# Shaping an antibody against Nse1

The surface this antibody covered on Nse1 (non-structural maintenance of chromosomes element 1, from Schizosaccharomyces pombe) spanned helices, strands and loops. It mixed acidic and amide side chains with lysine, arginine, histidine and some nonpolar patches.

Target sequence: MEKERQDGLSDKHKFILQYIMCRTAGVDNEQVRELVQEQYGETATVEDVINELNNSLHNFDFKIKRVQDQLDGRLTLHFQNLSGDPVSQMATPYPPVQIELMRKIIEWIMKCDDYQYSLTTLQIQKLSRKEMGLAPSVIESHLHTFERDGWLRQREGIWTFTNHALAELDAYLHNEYESNLYECNACREIVIAGYVCDCGYCLHVYCCKHLAHVNCINCNTPWANATVIGRW

Starting antibody Fv: VH: QVQLQQSGPRLVRPSQTLSLTCAISGDSVSDDEVAWSWIRQSPSRGLEWLGRTYYRYRWYDDYAVSVKSRITVNPDTSRNQFTLQLNSVTPEDTALYYCARDQGIAAAFLYYFDYWGQGTLVTVSS VL: QSALTQPASVSGSPGQSITISCTGTSSDVGGYNYVSWYQQHPDKAPKVLLYEVSNRPSGVSSRFSGSKSGNTASLTISGLQAEDQADYHCSSWTTSSTYVFGGGTKLTVL

The two are predicted to dock like this:
């Protein structure tokens, strides 16, 4: 009697899964759509394949998550491990000092002044010297490692979370930094690049642009007058 | 393949509670990239969205203003299903009720219903 | 008000193109690009044709296309076929975190 093994994903499903898993920073949804059409034909949908993968992955505490970029709205797919402490899992390959530094950087980003949700290299060097006794060159080395591994991104020395880090840290940030956190009123995701109105209504940069409204719907104040969240 | 199977009574008396169930296969009710909606259809009003529930680190609900005071949508993770409860029904609540998977949450701005249940015609009459 | 306005009916001959309009407000169709369209045959559940104004899910014919201008979205069906005879519904997400639907349009293929 032949029976279809549930844990035996087809070779095509395994190919799609492996493609996504190998790209820590996430993979463009349109690239995966093209691969799905190549492997399954033009009638196949990304949504169906990802749902079938997630049904299998659920039993092992994994999933593939769709993430929208806060600035340009680009959709990416990210492989996640749902078990255990997200920070410990992010930092599993690192020595204890780098794990502690990652926890501190998360704290410093979430608690930074003036809604910046980002830190300069100099700010990180000063804080890590003060709180951890680390030399500036050690910090530069660790920041490079975190950037290479897809946890932090920078532009002109201004560091913040990647989309991958936001996806992995979502529950952790909600649990540990609830009072420091803004959520977009359009899509309910954490905001590190966006706007907050004086009334507390908050939108991502992309969500605000996409809405085409000039004023906040809650208090009618122009979005042009809202406080900017993040440095983008 | 995602499938939604509805069940529940087809006749409800005025002032009672309408209760419908939607069983999910091929996905989880706790899938944090989707929401689970109830929509009804009547000849005079067409399709009308009623409400949804979804999971992101906790359960959230959104309800249509017209029914907000009377509606509850509940997930049941142990049975992989979600339910509609509509209190204090009147003959105006007579409709064909659908459950649907809702792509309108967090991770993607898709905002459409990709899978629908088969429909349950509910009549509210004395 | 949250209901979207559609014509009650439209008709066309096989091979022709037809357009169905869906008019809302700045709080739904005009304010967002979250317009979707559904085809519904008699005694069947609706089936999505388009989302985000003009995107086709996999498996939907390229004969179905969509556009939006201001507060009005449009569904265009080219190369009409007999099986296109159905009801068509538009939907939009709103600034109140709700969905609204149009009243529906009955398409008759002559």
């Amino acid at each position: 009697m032949e029976k279809e093994r549930q844990d035996g994903l087809s070779d095509k499903h395994k190919f799609i899964l492996q493609y996504i898993m190998c790209r820590t920073a996430g993979v463009d949804n349109e690239q995966v759509r093209e691969l799905v059409q190549e492997q399954y034909g033009e009638t196949a949908t990304v949504e169906d394949v990802i749902n079938e993968l997630n049904n299998s992955l659920h039993n092992f505490d994994f999933k593939i998550k769709r993430v929208q970029d806060q600035l340009d709205g680009r959709l990416t797919l990210h492989f996640q491990n749902l078990s255990g402490d997200p920070v410990s899992q992010m930092a599993t390959p690192y020595p204890p000092v780098q794990i502690e530094l990652m926890r501190k950087i998360i704290e410093w980003i979430m608690k930074c002044d003036d809604y910046q949700y980002s830190l300069t290299t100099l700010q990180i060097q000063k804080l890590s010297r003060k709180e951890m006794g680390l030399a500036p060159s050690v910090i530069e080395s660790h920041l490079h490692t975190f950037e290479r591994d897809g946890w932090l991104r920078q532009r002109e020395g201004i560091w913040t979370f990647t989309n991958h880090a936001l996806a992995e840290l979502d529950a952790y940030l909600h649990n540990e930094y609830e009072s420091n956190l803004y959520e977009c009123n359009a899509c309910r995701e954490i905001v590190i690049a966006g706007y907050v109105c004086d009334c507390g209504y908050c939108l991502h940069v992309y969500c605000c642009k996409h809405l085409a409204h000039v004023n906040c719907i809650n208090c009618n104040t122009p979005w042009a007058n809202a406080t900017v969240i993040g440095r983008w | 393949q995602v499938q939604l199977q509805q069940s529940g009574p087809r006749l409800v008396r005025p002032s009672q509670t309408l209760s419908l169930t939607c069983a999910i296969s091929g996905d989880s009710v706790s899938d944090d990239e989707v929401a689970w909606s109830w929509i009804r259809q009547s000849p005079s009003r067409g399709l009308e969205w009623l409400g949804r529930t979804y999971y992101r680190y906790r359960w959230y609900d959104d309800y249509a203003v017209s029914v907000k005071s009377r509606i509850t949508v509940n997930p049941d993770t142990s049975r992989n299903q979600f339910t509609l409860q509509l209190n204090s029904v009147t003959p105006e609540d007579t409709a064909l009720y659908y459950c649907a998977r809702d792509q309108g949450i967090a991770a993607a701005f898709l905002y459409y219903f990709d899978y629908w249940g088969q429909g349950t015609l509910v009549t509210v009459s004395s | 008000q949250s209901a979207l306005t559609q014509p009650a009916s439209v008709s066309g001959s096989p091979g022709q193109s037809i357009t169905i309009s869906c008019t809302g407000t700045s709080s739904d169709v005009g304010g967002y690009n979250y317009v979707s369209w559904y085809q519904q045959h008699p005694d069947k559940a609706p089936k999505v044709l388009l989302y985000e104004v003009s995107n086709r899910p996999s498996g939907v014919s390229s004969r179905f296309s969509g556009s939006k201008s201001g507060n009005t979205a449009s569904l265009t069906i080219s190369g009409l076929q007999a099986e296109d005879q159905a009801d068509y519904h538009c939907s939009s997400w709103t600034t109140s975190s709700t969905y609204v639907f149009g009243g529906g349009t009955k398409l008759t293929v002559l």

The structures were computed, and every binding verdict is a prediction drawn from a modeled interface rather than a measurement. Antibody residues are marked VH or VL and numbered sequentially along each chain. A script chose the mutations, applying each set to the running best.

1. VH S28R/E33S/V34Y/Y57S/R58K was predicted to be a far better binder than the starting antibody. The start could not be placed reliably on Nse1, so there were no old contacts to compare. In CDR-H1, VH Arg28 now rested against target His58, while in CDR-H2, VH Ser57 hydrogen-bonded to target Asp170 and His174. VH Ser33, Tyr34 and Lys58 only grazed the surface. No single mutation could take the credit, and all five went forward as the running best.

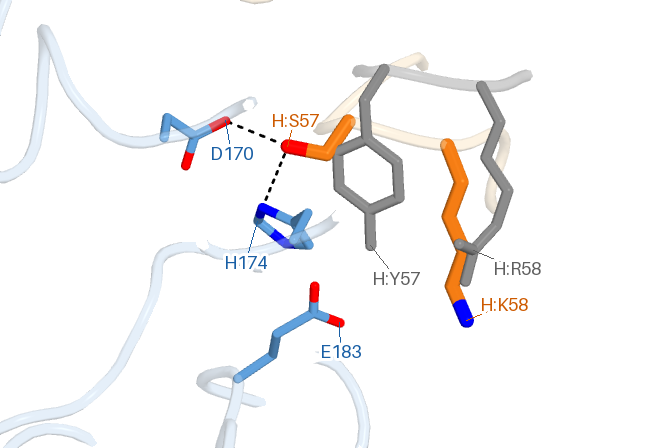
VH Y57S/R58K beside target Asp170, His174 and Glu183, with old side chains gray, new ones orange and target residues blue. Here and below, any dashes link polar atoms that lie close in one sampled model; a bond that most other predictions lack is treated as absent in the text.

2. VH D27Y/Y34W/F109Y came out equivalent to the running best in predicted binding. Where VH Asp27 had brushed target Asn51 and Asn55, tyrosine lay against Asn51 and hydrogen-bonded to Asp48 and the Glu47 backbone. VH Trp34 leaned on target Glu47, and VH Tyr109 in CDR-H3 reached target Cys187. However, the antibody shifted, losing contacts that included the salt bridge from VH Arg56 to target Glu189. The larger side chains may have traded one set of contacts for another, and they were dropped.

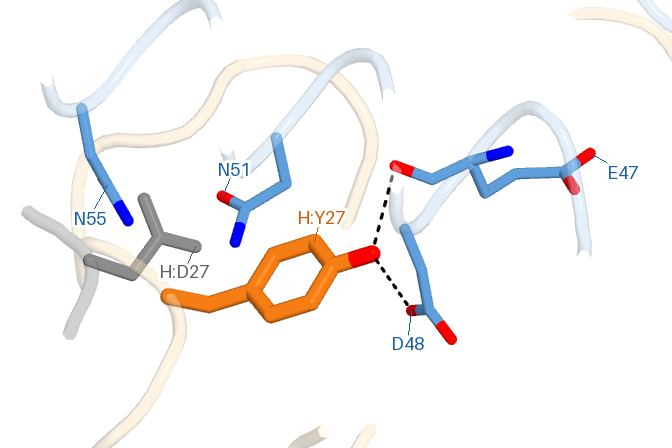
VH D27Y with target Glu47, Asp48, Asn51 and Asn55.

3. VH R28N/K58N with VL S97Y was a non-event for predicted binding. In CDR-L3, VL Tyr97 turned a glancing contact into nonpolar packing with target Ala186, Ala212 and Ile217. Meanwhile, the shorter VH Asn28 hardly reached target His58, and VH Asn58 stayed peripheral. The pose moved, and the salt bridge from VH Arg56 to target Glu189 was again lost. Gains and losses plausibly canceled, and design 1 remained the running best.

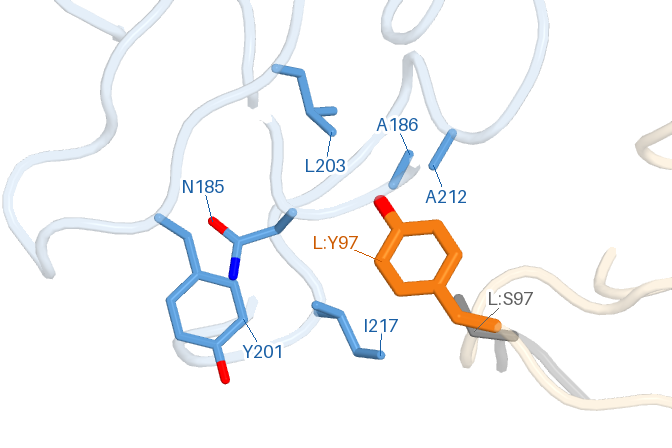
VL S97Y among target residues including Ala186, Tyr201, Ala212 and Ile217.

4. Against the running best, VH S57R with VL Y34F/W93Y won on predicted affinity. VH Arg57 kept serine's contacts with target His174, formed salt bridges with Asp170, Glu183 and Glu189, and hydrogen-bonded to the Arg188 backbone. A long, positive side chain seemed to suit this acidic cluster, despite target Lys65 nearby. VL Phe34 in CDR-L1 retained target His210 and added Leu211, against which VL Tyr93 also settled more closely than tryptophan had. VH Tyr54 lost its packing with target Arg188, and VH Tyr60 its hydrogen bond to target Glu183. Either the charge pairing or the new packing could explain the gain, and all three mutations were carried forward.

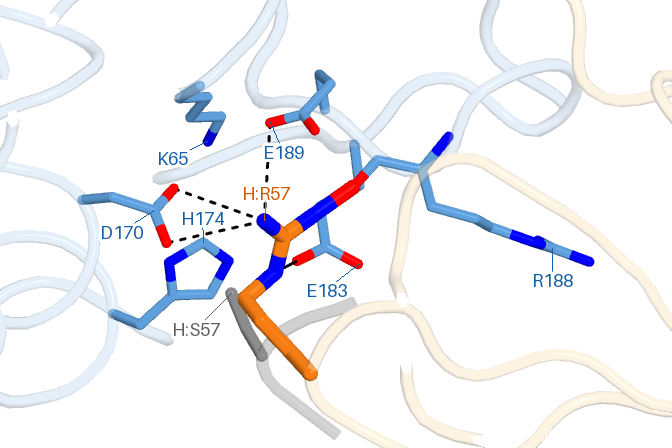
VH S57R with target Lys65, Asp170, His174, Glu183, Arg188 and Glu189.

5. VL S36N/R56K was predicted to bind Nse1 about as well as the running best. Neither position, in CDR-L1 and CDR-L2 respectively, held a lasting contact with the target before or after. That probably explains why the mutations mattered so little, and neither was kept.

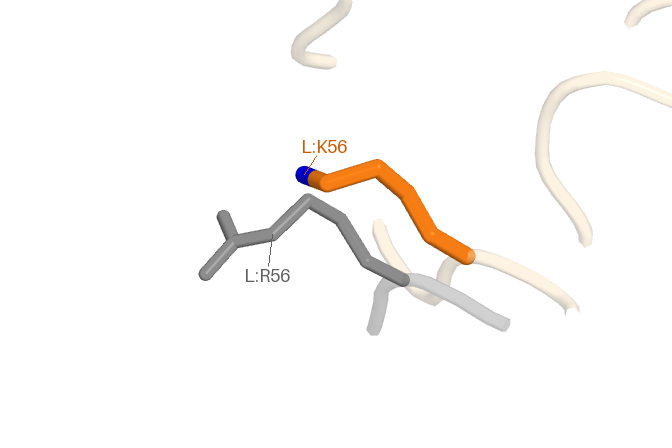
VL R56K, with no target residue close enough to draw.

6. For VH S33E/S37N with VL S36N, the computed comparison with the running best came back even. VH Ser33 had made no stable contact, whereas glutamate formed salt bridges with target Lys63 and Arg66 and a hydrogen bond to the Arg66 backbone. The other two positions stayed out of contact. Charged groups must shed water to pair up, a cost that may have absorbed the benefit. Design 4 stayed in place.

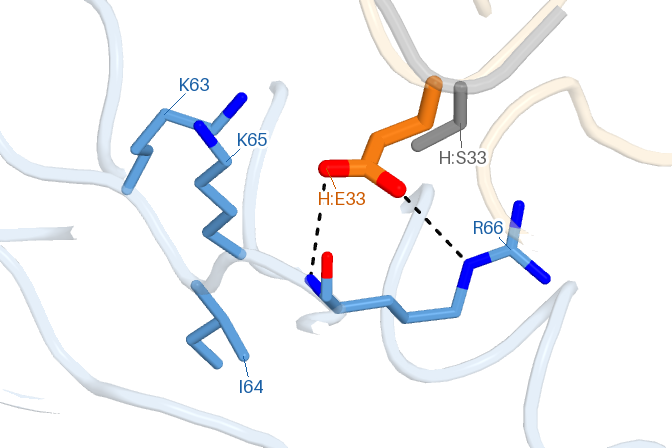
VH S33E beside target Lys63, Ile64, Lys65 and Arg66.

7. VH R57S/A106T made no appreciable difference to predicted binding. Returning VH position 57 to serine removed its salt bridges, leaving a hydrogen bond to target Asp170 and packing with His174. It also removed the like charge near target Lys65. VH position 106 had no lasting contact as either residue. The tie suggested that arginine was dispensable and that the VL mutations may have mattered in design 4, though the accompanying threonine left this uncertain. The running best kept VH Arg57 and Ala106.

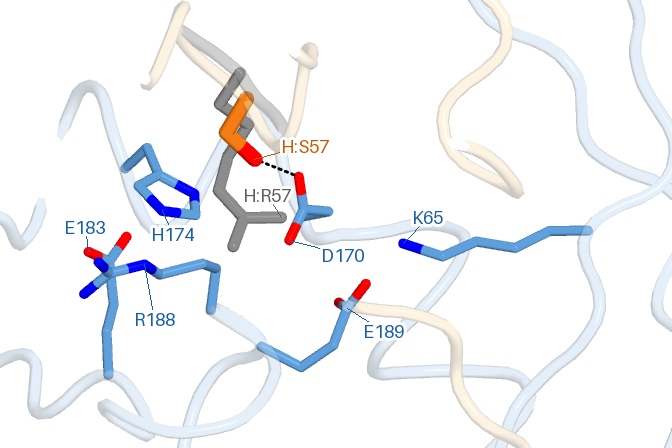
VH R57S with target Lys65, Asp170, His174, Glu183, Arg188 and Glu189.

8. VH Q103R/A107P tied with the running best on predicted affinity. In CDR-H3, VH Arg103 made a salt bridge to target Glu47, where glutamine had lacked a steady partner. VH Ala107 had skimmed target Gln68, while the proline ring sat against target Arg66 and Leu75. These added contacts did not explain the flat result, and the pair was set aside.

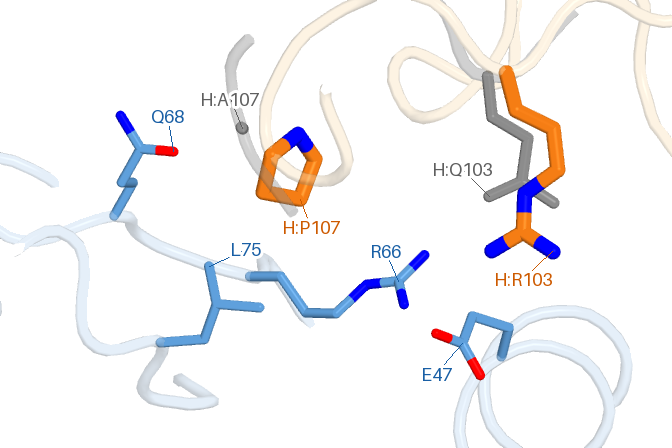
VH Q103R/A107P with target Glu47, Arg66, Gln68 and Leu75.

9. VH S33E/A106V/A107G was modeled to be about as good a binder as the running best. VH Glu33 again paired with target Arg66, which serine had not done. VH Val106 only just reached target Cys187, and VH Gly107, like alanine before it, made faint contact at most. Such light touches probably had little to add, and design 4 continued unchanged.

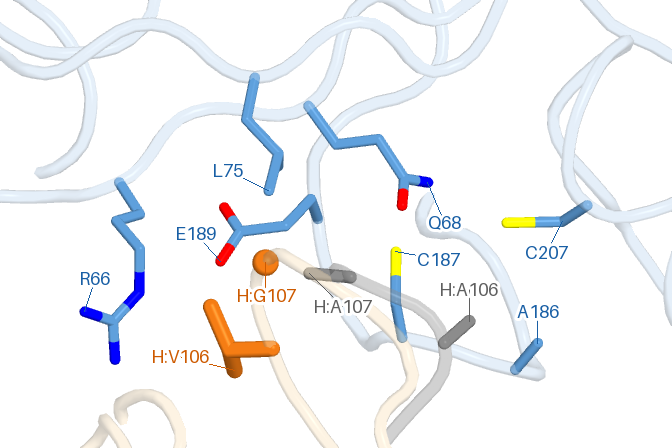
VH A106V/A107G among target residues including Arg66, Gln68, Leu75 and Cys187.

10. VH D31S/A107P came out better than the running best in predicted binding. VH Ser31 hydrogen-bonded to target Asn51, which aspartate had merely brushed, and VH Pro107 again fitted against target Arg66 and Leu75. Hydrogen bonds also appeared from VH Asp27 to target Asn51, VH Arg28 to target Asn55, and VL Ser58 to target Thr43. Removing a negative charge near the helix carrying target Glu47 and Asp48 may have helped CDR-H1 settle. Proline had been part of a tie in design 8, which pointed toward serine or the combination, but neither mutation was tested alone. Both joined the running best.

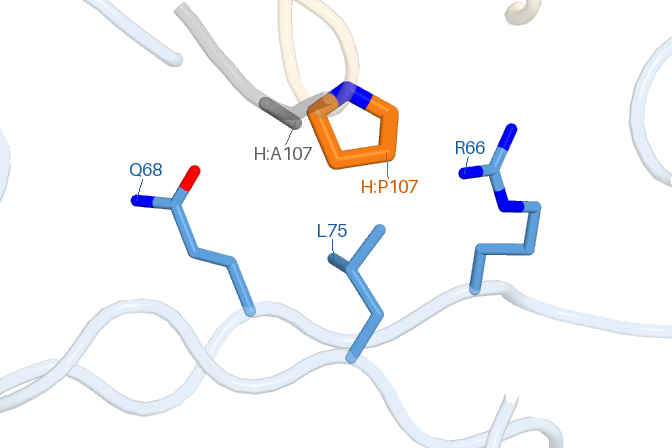
VH A107P with target Arg66, Gln68 and Leu75.

11. VH A108S with VL R56K looked neutral for predicted binding. Unlike alanine, VH Ser108 engaged the target, hydrogen-bonding to Glu47 and Arg66, while VL Lys56 came within grazing distance of target Thr43. Elsewhere, VH Tyr111 and VL Phe34 lost their packing with target Leu211, possibly offsetting the new bonds. Neither mutation was retained.

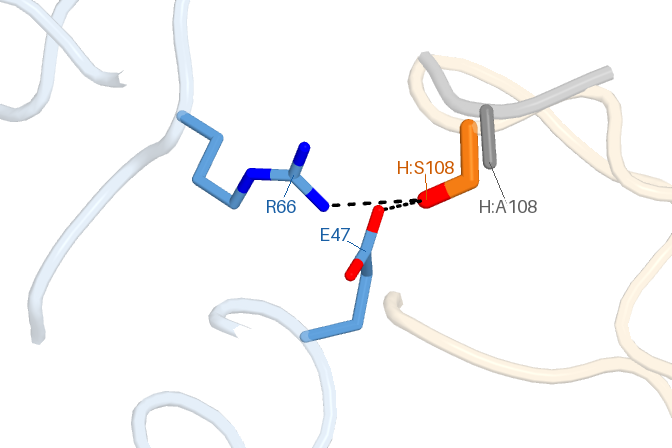
VH A108S beside target Glu47 and Arg66.

12. Against the running best, VH S33E/K58R drew level on predicted affinity. VH Glu33 exchanged serine's slight contact with target Asn51 for a salt bridge to Arg66, and VH Arg58 only skirted target Glu178. CDR-H1 gained other hydrogen bonds but lost the one from VH Ser31 to target Asn51. Once again, a design with this salt bridge showed no clear advantage, and design 10 stood.

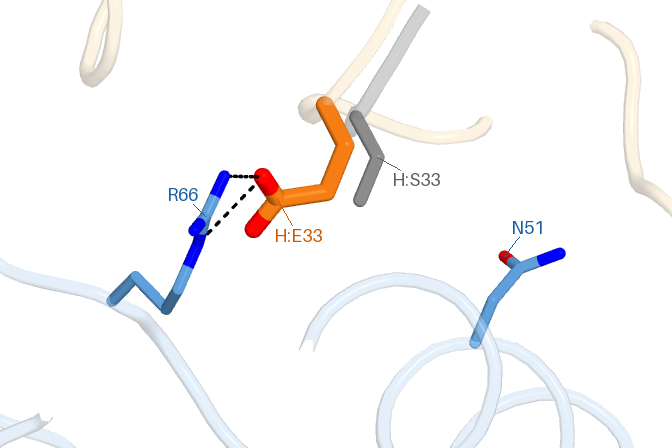
VH S33E with target Asn51 and Arg66.

13. VH S33Y with VL R56K was expected to bind about as well as the running best. Reaching much farther than serine, VH Tyr33 lay against target Ile50 and Arg66 and hydrogen-bonded to Asn54 and the backbones of Ile64 and Arg66. VL Lys56 made no stable contact. VH Asp27, Arg28 and Ser31 lost their hydrogen bonds to target Asn51 or Asn55, so fitting the ring may have come at its neighbors' expense. The mutations were dropped.

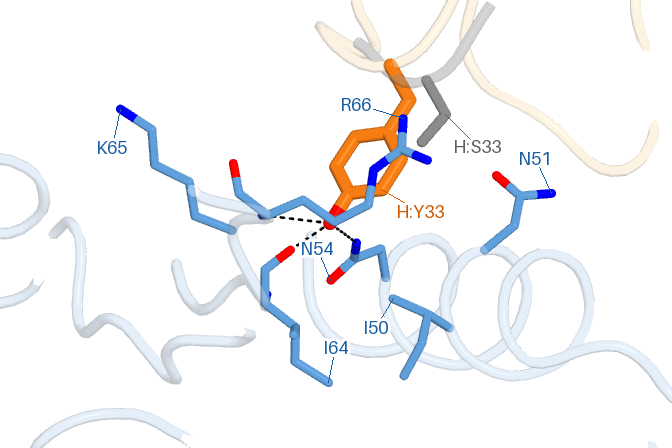
VH S33Y among target Ile50, Asn51, Asn54, Ile64, Lys65 and Arg66.

14. VH A108S alone came out equivalent to the running best in predicted binding. The new hydroxyl hydrogen-bonded to target Glu47, where alanine had no steady contact. As in design 11, VH Tyr111 lost its packing with target Leu211, suggesting that a polar contact was bought with a nonpolar one. Alanine stayed.

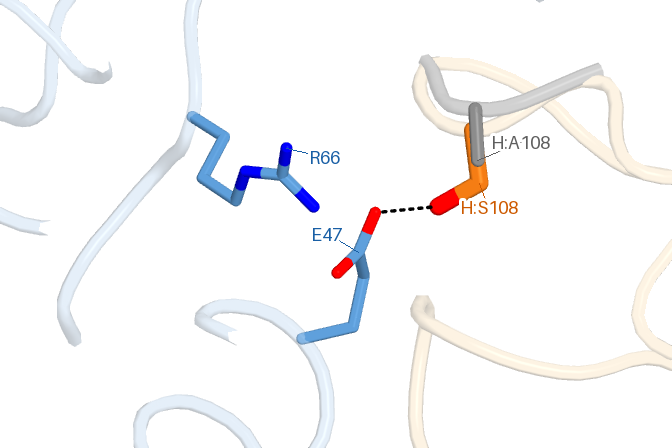
VH A108S with target Glu47 and Arg66.

The overall best was design 10, carrying VH S28R/D31S/E33S/V34Y/Y57R/R58K/A107P and VL Y34F/W93Y. It was predicted to bind far better than the start, with moderate confidence in its modeled interface.

Final sequence: VH: QVQLQQSGPRLVRPSQTLSLTCAISGDRVSSDSYAWSWIRQSPSRGLEWLGRTYYRRKWYDDYAVSVKSRITVNPDTSRNQFTLQLNSVTPEDTALYYCARDQGIAPAFLYYFDYWGQGTLVTVSS VL: QSALTQPASVSGSPGQSITISCTGTSSDVGGYNFVSWYQQHPDKAPKVLLYEVSNRPSGVSSRFSGSKSGNTASLTISGLQAEDQADYHCSSYTTSSTYVFGGGTKLTVL

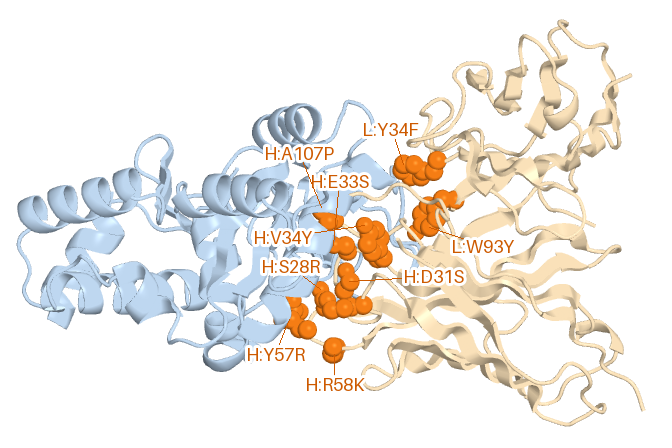
The whole final complex, with Nse1 pale blue, the antibody pale orange and side chains that differ from the start as orange spheres.

What did Nse1 want from a binder? Along the target helix from Asp48 to His58, the predictions favored a CDR-H1 rich in hydrogen-bonding groups: VH Asp27 and a small, neutral Ser31 at target Asn51, VH Arg28 at target Asn55 and His58, and VH Tyr34 at target Asp48. Salt bridges joined VH Asp32 to target Lys63 and VH Arg101 to target Asp48. In CDR-H2, VH Tyr54, Arg56 and Tyr60 gathered around target Arg188, while VH position 57 offered a hydrogen-bond donor to target Asp170, with arginine and serine both appearing workable.

Elsewhere, the favored designs used rings: VH Pro107 against target Arg66 and Leu75, and the aromatics VH Phe109, VH Tyr111, VL Tyr32 and VL Phe34 over the patch formed by target Cys207, His210 and Leu211. Every gain came from grouped mutations, so these features are best read together. The predictions gave no reason to mutate noncontacting VL positions, to add salt bridges at VH 33 or 103, or to seek new contacts at the cost of those already made with target Asn51 and Leu211.